An exposed β-strand offers backbone hydrogen bonds that almost any residue can accept or donate, so how does a binder find side chains that suit one site in particular? The target here is a CsgH-like domain-containing protein from Hyphomicrobiales, and its site mixes polar, charged and aliphatic residues along neighboring strands. Every structure here, and every gain, loss or tie, is an estimate from computation rather than a measurement.

The target sequence: MSGLRTTFVTGFAIAVAVFLNCTRAQLSSAAEPTMAIGCQIRVTPQNDMLRLEAVANGRASATGTYRFEILKQSSTGTSQNVQSGAFTLDADRDAILTTVVLDGSARGHYRARLTLDSKEFGSVSCVSP

The starting design, a 67-residue minibinder: MEKKVKIKLPNQEVEQLYESNYKVKLFRDKKKKKLRLEIYSSDGKLIGKVEIRISSPDEDFTFEEEE

Folding the sequences together gives this model.
């Protein structure tokens, strides 16, 4: 009587282990190491306007080119800014590449993308919002 | 209708598209080593600004307006 019921409990425990193994595999594929360089679009208020800073950062020195694109479609109208140029990044020092200021109507009505193409570490991109 | 300005420096290029009834002004700030492109609405309000770092106070640039 007890041996047959114990067998059913053992079967349940095996199913739980299989579930945990699937969860573990999913978690391990989600984590990637931080790359040597990164980008950031910093957004801060400036009076009644919106300040956007294109930033390169990282733990390594790098050189390359950047492209910064902003599309605004708001009550004050449509505008587009596209910038490109060379950048130099010193290890552990953020580099502000360029700054754009938009009027306050741009809140929630703009899209920005920054792409860095480094010689040493390849490409990285980021967006705002 | 839209207007476009292009600013070219030795190591940078800026393109700004804006509404044709707006005005743009370009300034050089030698102390801060910057160019500043300002965009004004037809009623004179400042609605946009682009700050462009330059490597020396007198760095050469070109400024083109297209309609």
């Amino acid at each position: 009587m007890s041996g047959l019921r114990t067998t059913f409990v053992t079967g349940f425990a095996i199913a739980v282990a299989v579930f945990l193994n699937c969860t573990r595999a999913q978690l391990s594929s989600a984590a990637e190491p931080t790359m040597a360089i990164g980008c950031q679009i910093r957004v801060t208020p400036q009076n009644d306007m919106l300040r956007l800073e294109a930033v390169a950062n990282g733990r390594a020195s790098a050189t390359g080119t950047y492209r910064f694109e902003i599309l605004k479609q708001s009550s004050t109208g449509t505008s587009q800014n596209v910038q490109s140029g060379a950048f130099t990044l010193d290890a552990d020092r953020d580099a502000i590449l360029t700054t754009v200021v938009l009027d306050g109507s741009a809140r929630g009505h703009y899209r920005a993308r920054l792409t860095l193409d480094s010689k040493e570490f390849g490409s990285v991109s980021c967006v705002s919002p | 209708m839209e207007k476009k300005v292009k600013i070219k420096l030795p190591n940078q290029e800026v393109e700004q598209l804006y509404e044709s009834n707006y005005k743009v002004k370009l300034f050089r700030d030698k102390k801060k080593k910057k160019l500043r492109l300002e965009i004004y609405s037809s009623d004179g309000k400042l609605i946009g600004k682009v700050e462009i770092r330059i490597s020396s106070p007198d760095e050469d640039f070109t400024f083109e307006e297209e309609e």

The binder's second strand pairs with the target around Q80 to S84, and its fifth strand pairs around T99 to D103. Each mutant is made from the current lead, initially this design, and compared with it.

What do K49->E and E51->K do together? Binder K49 pairs with and rests against target V101, while binder E51 pairs with target T99 and forms a salt bridge with target R51. The mutant comes out behind in the prediction. Strand pairing survives and binder Q12 gains a hydrogen bond to target Y66, but the salt bridge is gone, which is the likeliest cost.

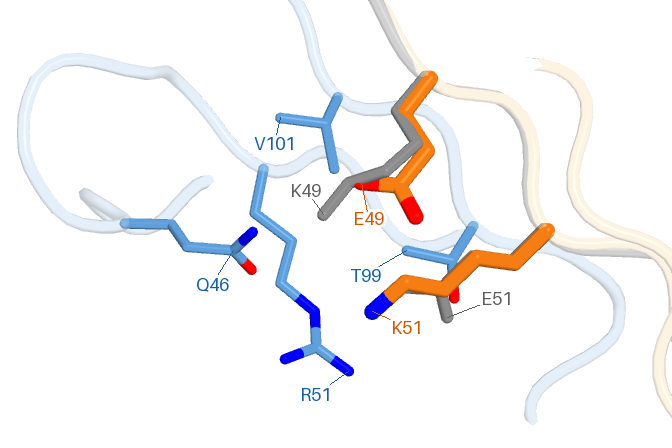
Binder swaps K49->E and E51->K near target R51, T99 and V101, with old side chains gray, new ones orange and target residues blue. Here and below, any dashes link polar atoms that lie close in one sampled model; a bond that most other predictions lack is treated as absent in the text.

How about E13->D with E51->R? Binder E13 bonds to target S84 through its backbone, and E51 holds the salt bridge. This is a much poorer predicted binder. The backbone bond at 13 remains, but the new arginine sits near target R51, probably turning attraction into repulsion.

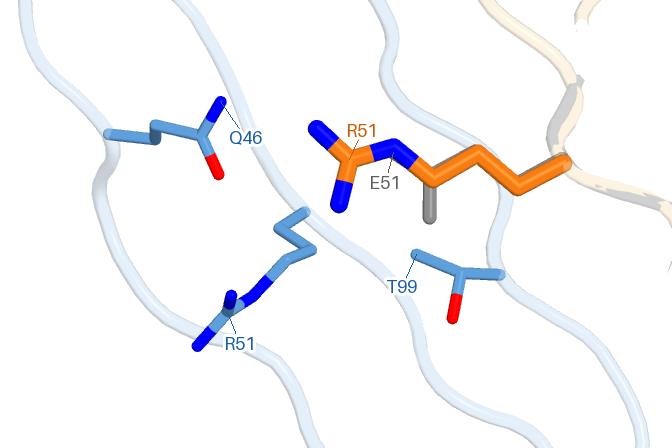
Binder swap E51->R beside target Q46, R51 and T99.

Suppose E13->D is combined with E51->K, at the same partners of target S84 and R51? The pair is computed to be strongly unfavorable. Lysine also brings positive charge close to target R51, suggesting that charge matters more than shape. The shared aspartate may contribute, though its contacts do not show how.

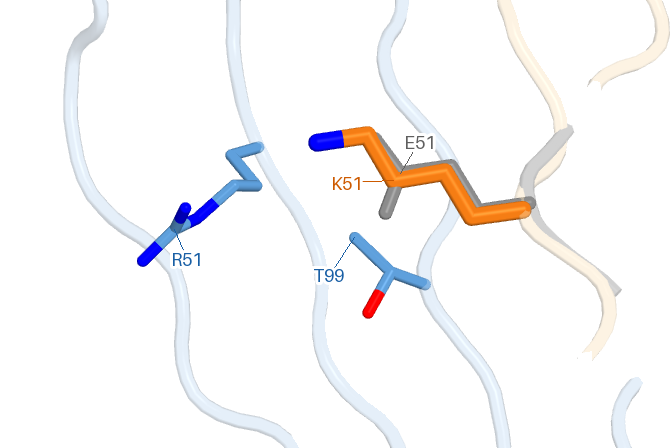
Binder swap E51->K beside target R51 and T99.

What follows from Q16->L, I47->V and E51->R? Besides the salt bridge at 51, these involve binder Q16, which hydrogen-bonds to target N81 and the Q80 backbone, and binder I47, which lies along target D103. The set is predicted to be deleterious. Valine keeps the contacts at 47, but leucine cannot make glutamine's hydrogen bonds and arginine again faces a like charge. Either could be responsible.

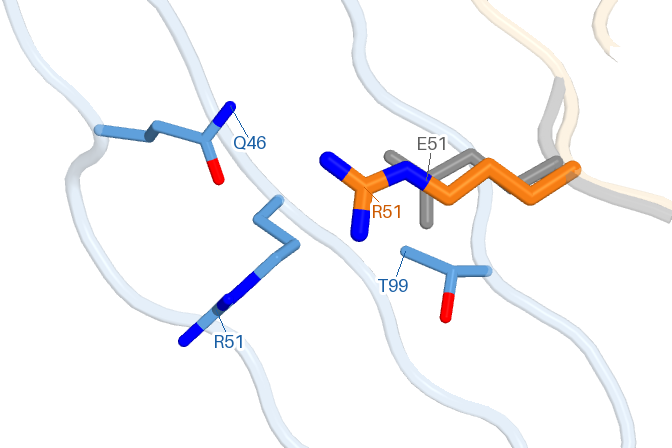
Binder swap E51->R with target Q46, R51 and T99.

What of Q16->L, E19->Q and E51->D? Binder Q16 and E51 engage target N81 and R51, while E19 touches target G77 and bonds to the T78 backbone. The mutant is a poorer predicted binder. Glutamine preserves the contacts at 19, but the hydrogen bonds at 16 vanish. Aspartate keeps the negative charge yet loses both the salt bridge and the packing on target T99, apparently because it is too short.

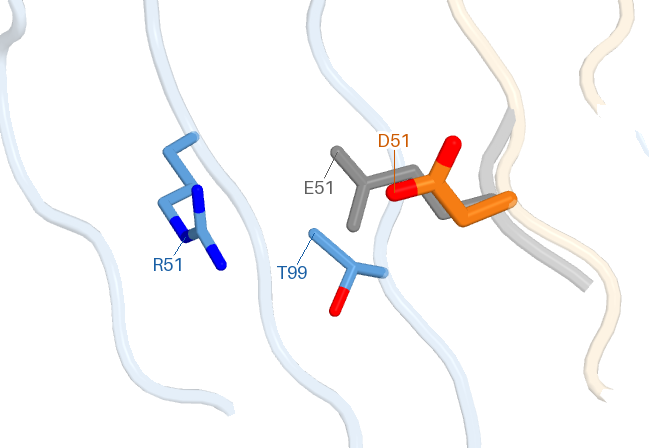
Binder swap E51->D near target R51 and T99.

How do E15->Q, E19->H and V50->A fare? Binder E15 pairs with target V82, E19 meets target G77 and T78, and V50 nestles against target V100. They come out far behind in the prediction. Pairing at 15 holds and histidine settles against target T78, but alanine hardly reaches target V100, and the salt bridge is lost although E51 is unchanged. Thinner packing at 50 plausibly explains part of the drop.

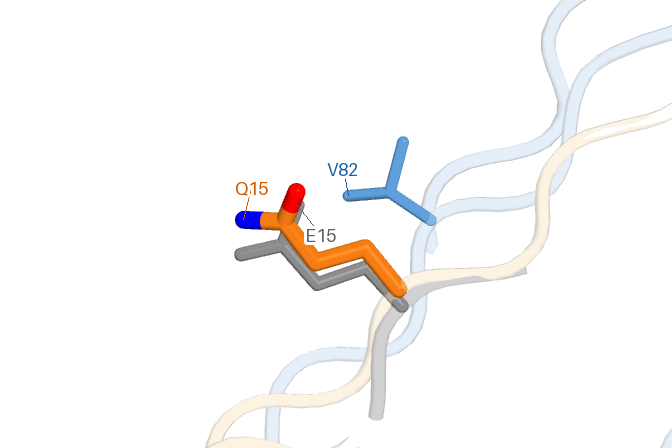
Binder swap E15->Q next to target V82.

What happens with E13->Q and G48->N? Binder E13 pairs with target S84, and G48 only grazes target M49 and V101. The combination is predicted to be neutral. Asparagine adds a hydrogen bond to target S79, while binder I47 stops packing against target D103, so the effects may cancel.

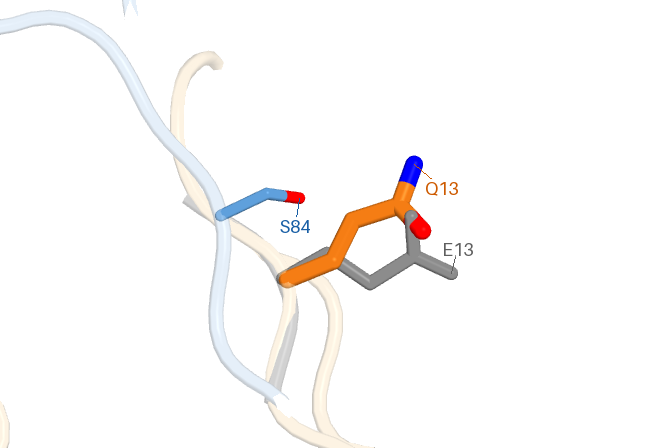
Binder swap E13->Q next to target S84.

And V14->L, L17->E and E19->N? Binder V14 leans on target Q83, L17 pairs with target Q80, and E19 reaches target G77 and T78. The result is computed to be unfavorable. Positions 14 and 17 keep their contacts, but the shorter asparagine loses its hold, and binder E51 loses its salt bridge. These losses may account for the decline.

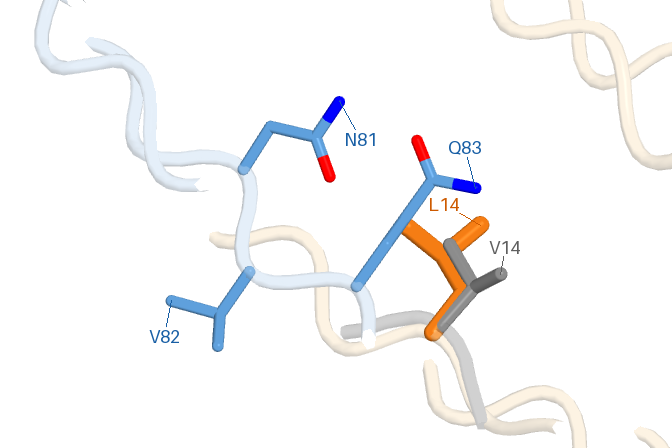
Binder swap V14->L beside target N81, V82 and Q83.

Where do E2->L and E19->L leave the design? Binder E2 has no lasting target contact, whereas E19 touches target G77 and the T78 backbone. The mutant falls behind in the prediction. Position 2 stays out of contact, and leucine 19 pairs with and packs against target T78. That seems not to compensate for losing the G77 contact and, elsewhere, the salt bridge.

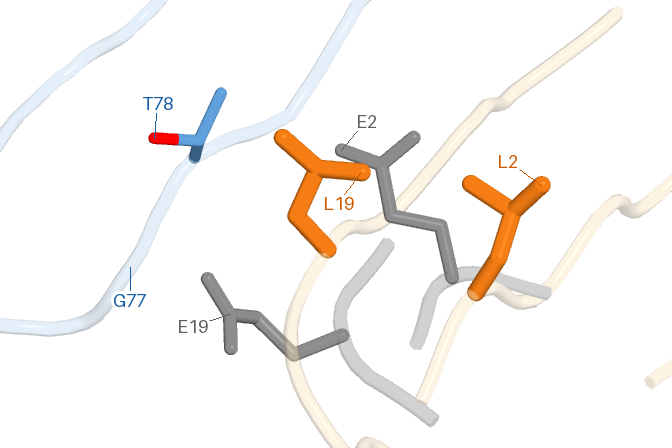
Binder swaps E2->L and E19->L, with target G77 and T78.

What is the effect of E19->L, V50->W and R53->V? Binder E19 sits by target G77, V50 by target V100, and R53 lies on target I96 and bonds to its backbone. The trio is predicted to be highly deleterious. Tryptophan spreads across target F68, I70, N81, Q83 and V100, but valine 53 loses I96, and binder Q16's hydrogen bonds and the salt bridge disappear. The large ring may disturb its neighbors even as it adds contact.

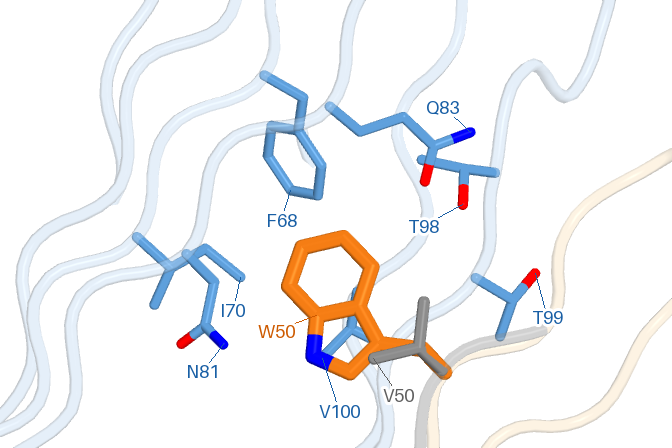
Binder swap V50->W among target F68, I70, N81, Q83 and V100.

How does the site respond to G48->F and K49->W? Binder G48 makes only glancing contact, and K49 lies along target V101. This mutant is a far poorer predicted binder. Phenylalanine meets target N81, V100 and L102, and tryptophan keeps V101, but binder L46 leaves target M49 and binder E19 leaves target G77. Adjacent aromatic rings may be too bulky here.

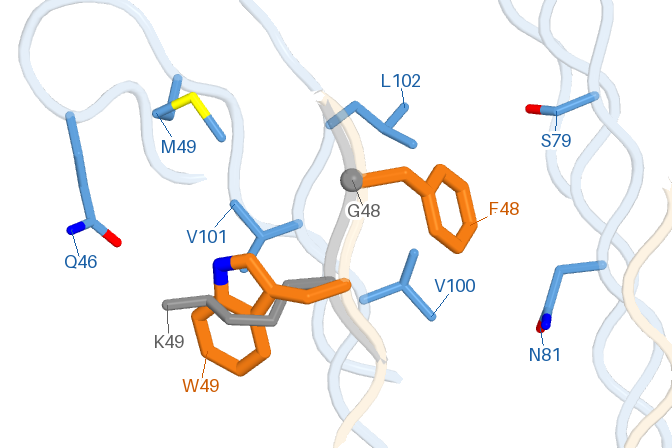
Binder swaps G48->F and K49->W near target M49, N81, V100, V101 and L102.

What about Y18->N, I47->R and G48->L? Binder Y18 just brushes target T78, I47 pairs with target D103, and G48 has little contact. The prediction puts this mutant about level with the current lead. Leucine packs against target V100 and L102, and arginine reaches target T76, but binder Q16 loses its bond to the target Q80 backbone. Position 48 seems to have room, though these added contacts bring no net gain.

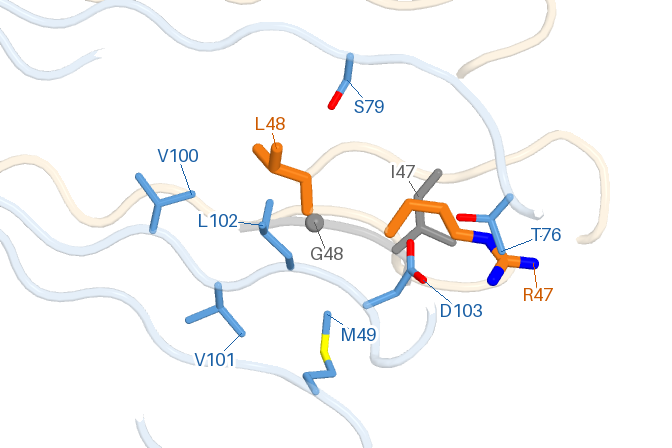
Binder swaps I47->R and G48->L near target T76, V100, L102 and D103.

What comes of Q12->S, L46->N and E51->Q? Binder Q12 skims target Y66, S84 and G85, L46 rests on target M49, and E51 bridges to target R51. The swaps are computed to be very unfavorable. Asparagine largely gives up M49, and glutamine, despite its similar length, loses the salt bridge and the packing on target T99. Both losses probably matter.

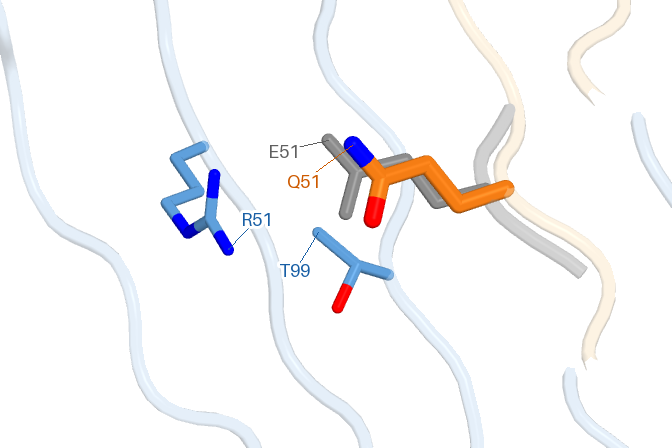
Binder swap E51->Q beside target R51 and T99.

How do L17->V and G48->E compare? Binder L17 holds target Q80 through its backbone alone, and G48 lightly touches target M49 and V101. The mutant comes out ahead in the prediction and becomes the current lead. Valine, which suits β-strands, adds packing against Q80. Glutamate both hydrogen-bonds to target S79, as asparagine did, and lies against target V100 and L102, as leucine did. Doing both may help, although the credit cannot be separated from valine's.

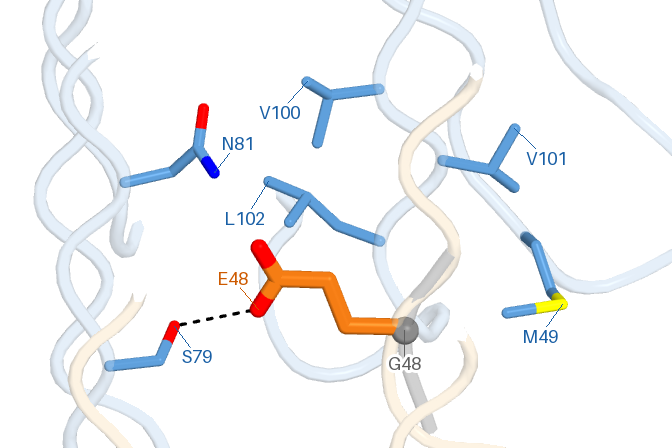
Binder swap G48->E among target S79, N81, V100 and L102.

With V17 and E48 in place, what do V14->L, R36->I and V50->T do? Binder V14 contacts target Q83, R36 has no consistent target partner, and V50 contacts target V100. The set is predicted to be beneficial, so the current lead takes on all three. Threonine retains valine's shape and packing while adding a hydrogen bond to target N81, which binder E48 now bonds to as well. This polar network is a plausible cause. Leucine 14 keeps Q83 and isoleucine 36 stays out of contact, so their shares are unclear.

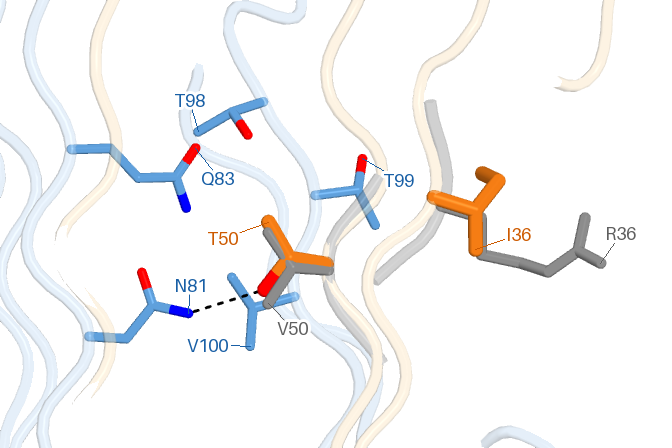
Binder swaps V50->T and R36->I, with target N81, Q83 and V100.

On this background, how do E15->H, Q16->Y and E51->Q perform? Binder E15 pairs with target V82, Q16 bonds to target Q80 and N81, and E51 bridges to target R51. The mutant is a poorer predicted binder. Histidine keeps the pairing, but tyrosine trades hydrogen bonds for packing along target S79 to N81, and glutamine forfeits the salt bridge. The missing polar interactions are the likely reason.

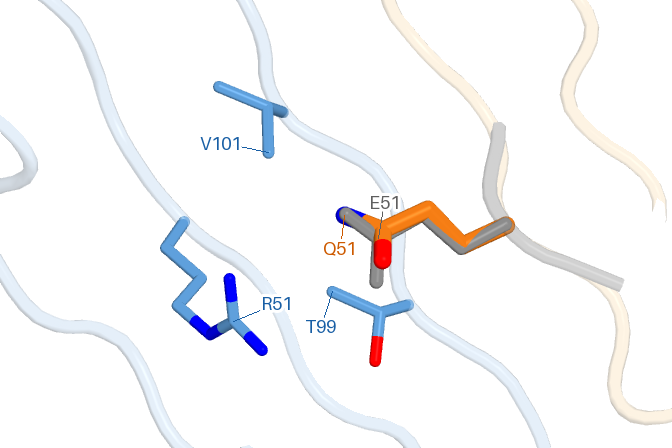
Binder swap E51->Q near target R51, T99 and V101.

The best design overall carries V14->L, L17->V, R36->I, G48->E and V50->T. It is a better predicted binder than the starting design, and its interface is modelled with confidence.

Its sequence: MEKKVKIKLPNQELEQVYESNYKVKLFRDKKKKKLILEIYSSDGKLIEKTEIRISSPDEDFTFEEEE

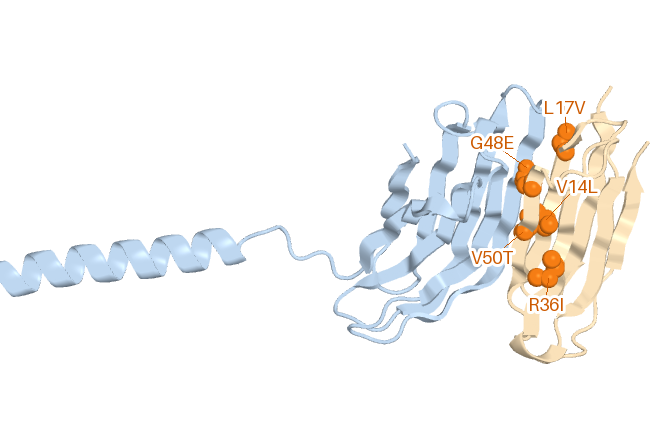
The final complex, with the target pale blue, the binder pale orange and side chains that differ from the start as orange spheres.

What, then, does this target want? The predictions favor backbone pairing from binder positions 11, 13, 15 and 17 to target A86, S84, V82 and Q80, and from binder 47, 49 and 51 to target D103, V101 and T99. They favor glutamate at binder 51, with the charge and reach to meet target R51. Every mutant replacing it falls behind, though each carries other swaps too.

Between the paired strands, they favor side chains that both pack and hydrogen-bond: binder Q16, E48 and T50 converge on target N81, with E48 and T50 also covering target V100. Valine at binder 17 accompanies these well. At the edges, the favored designs keep binder E19 by target G77 and T78, binder L46 on target M49, and binder R53 bonded to target I96. The predictions argue against positive or shortened side chains at 51, loss of hydrogen bonding at 16, alanine at 50, and large aromatic rings across 48 to 50.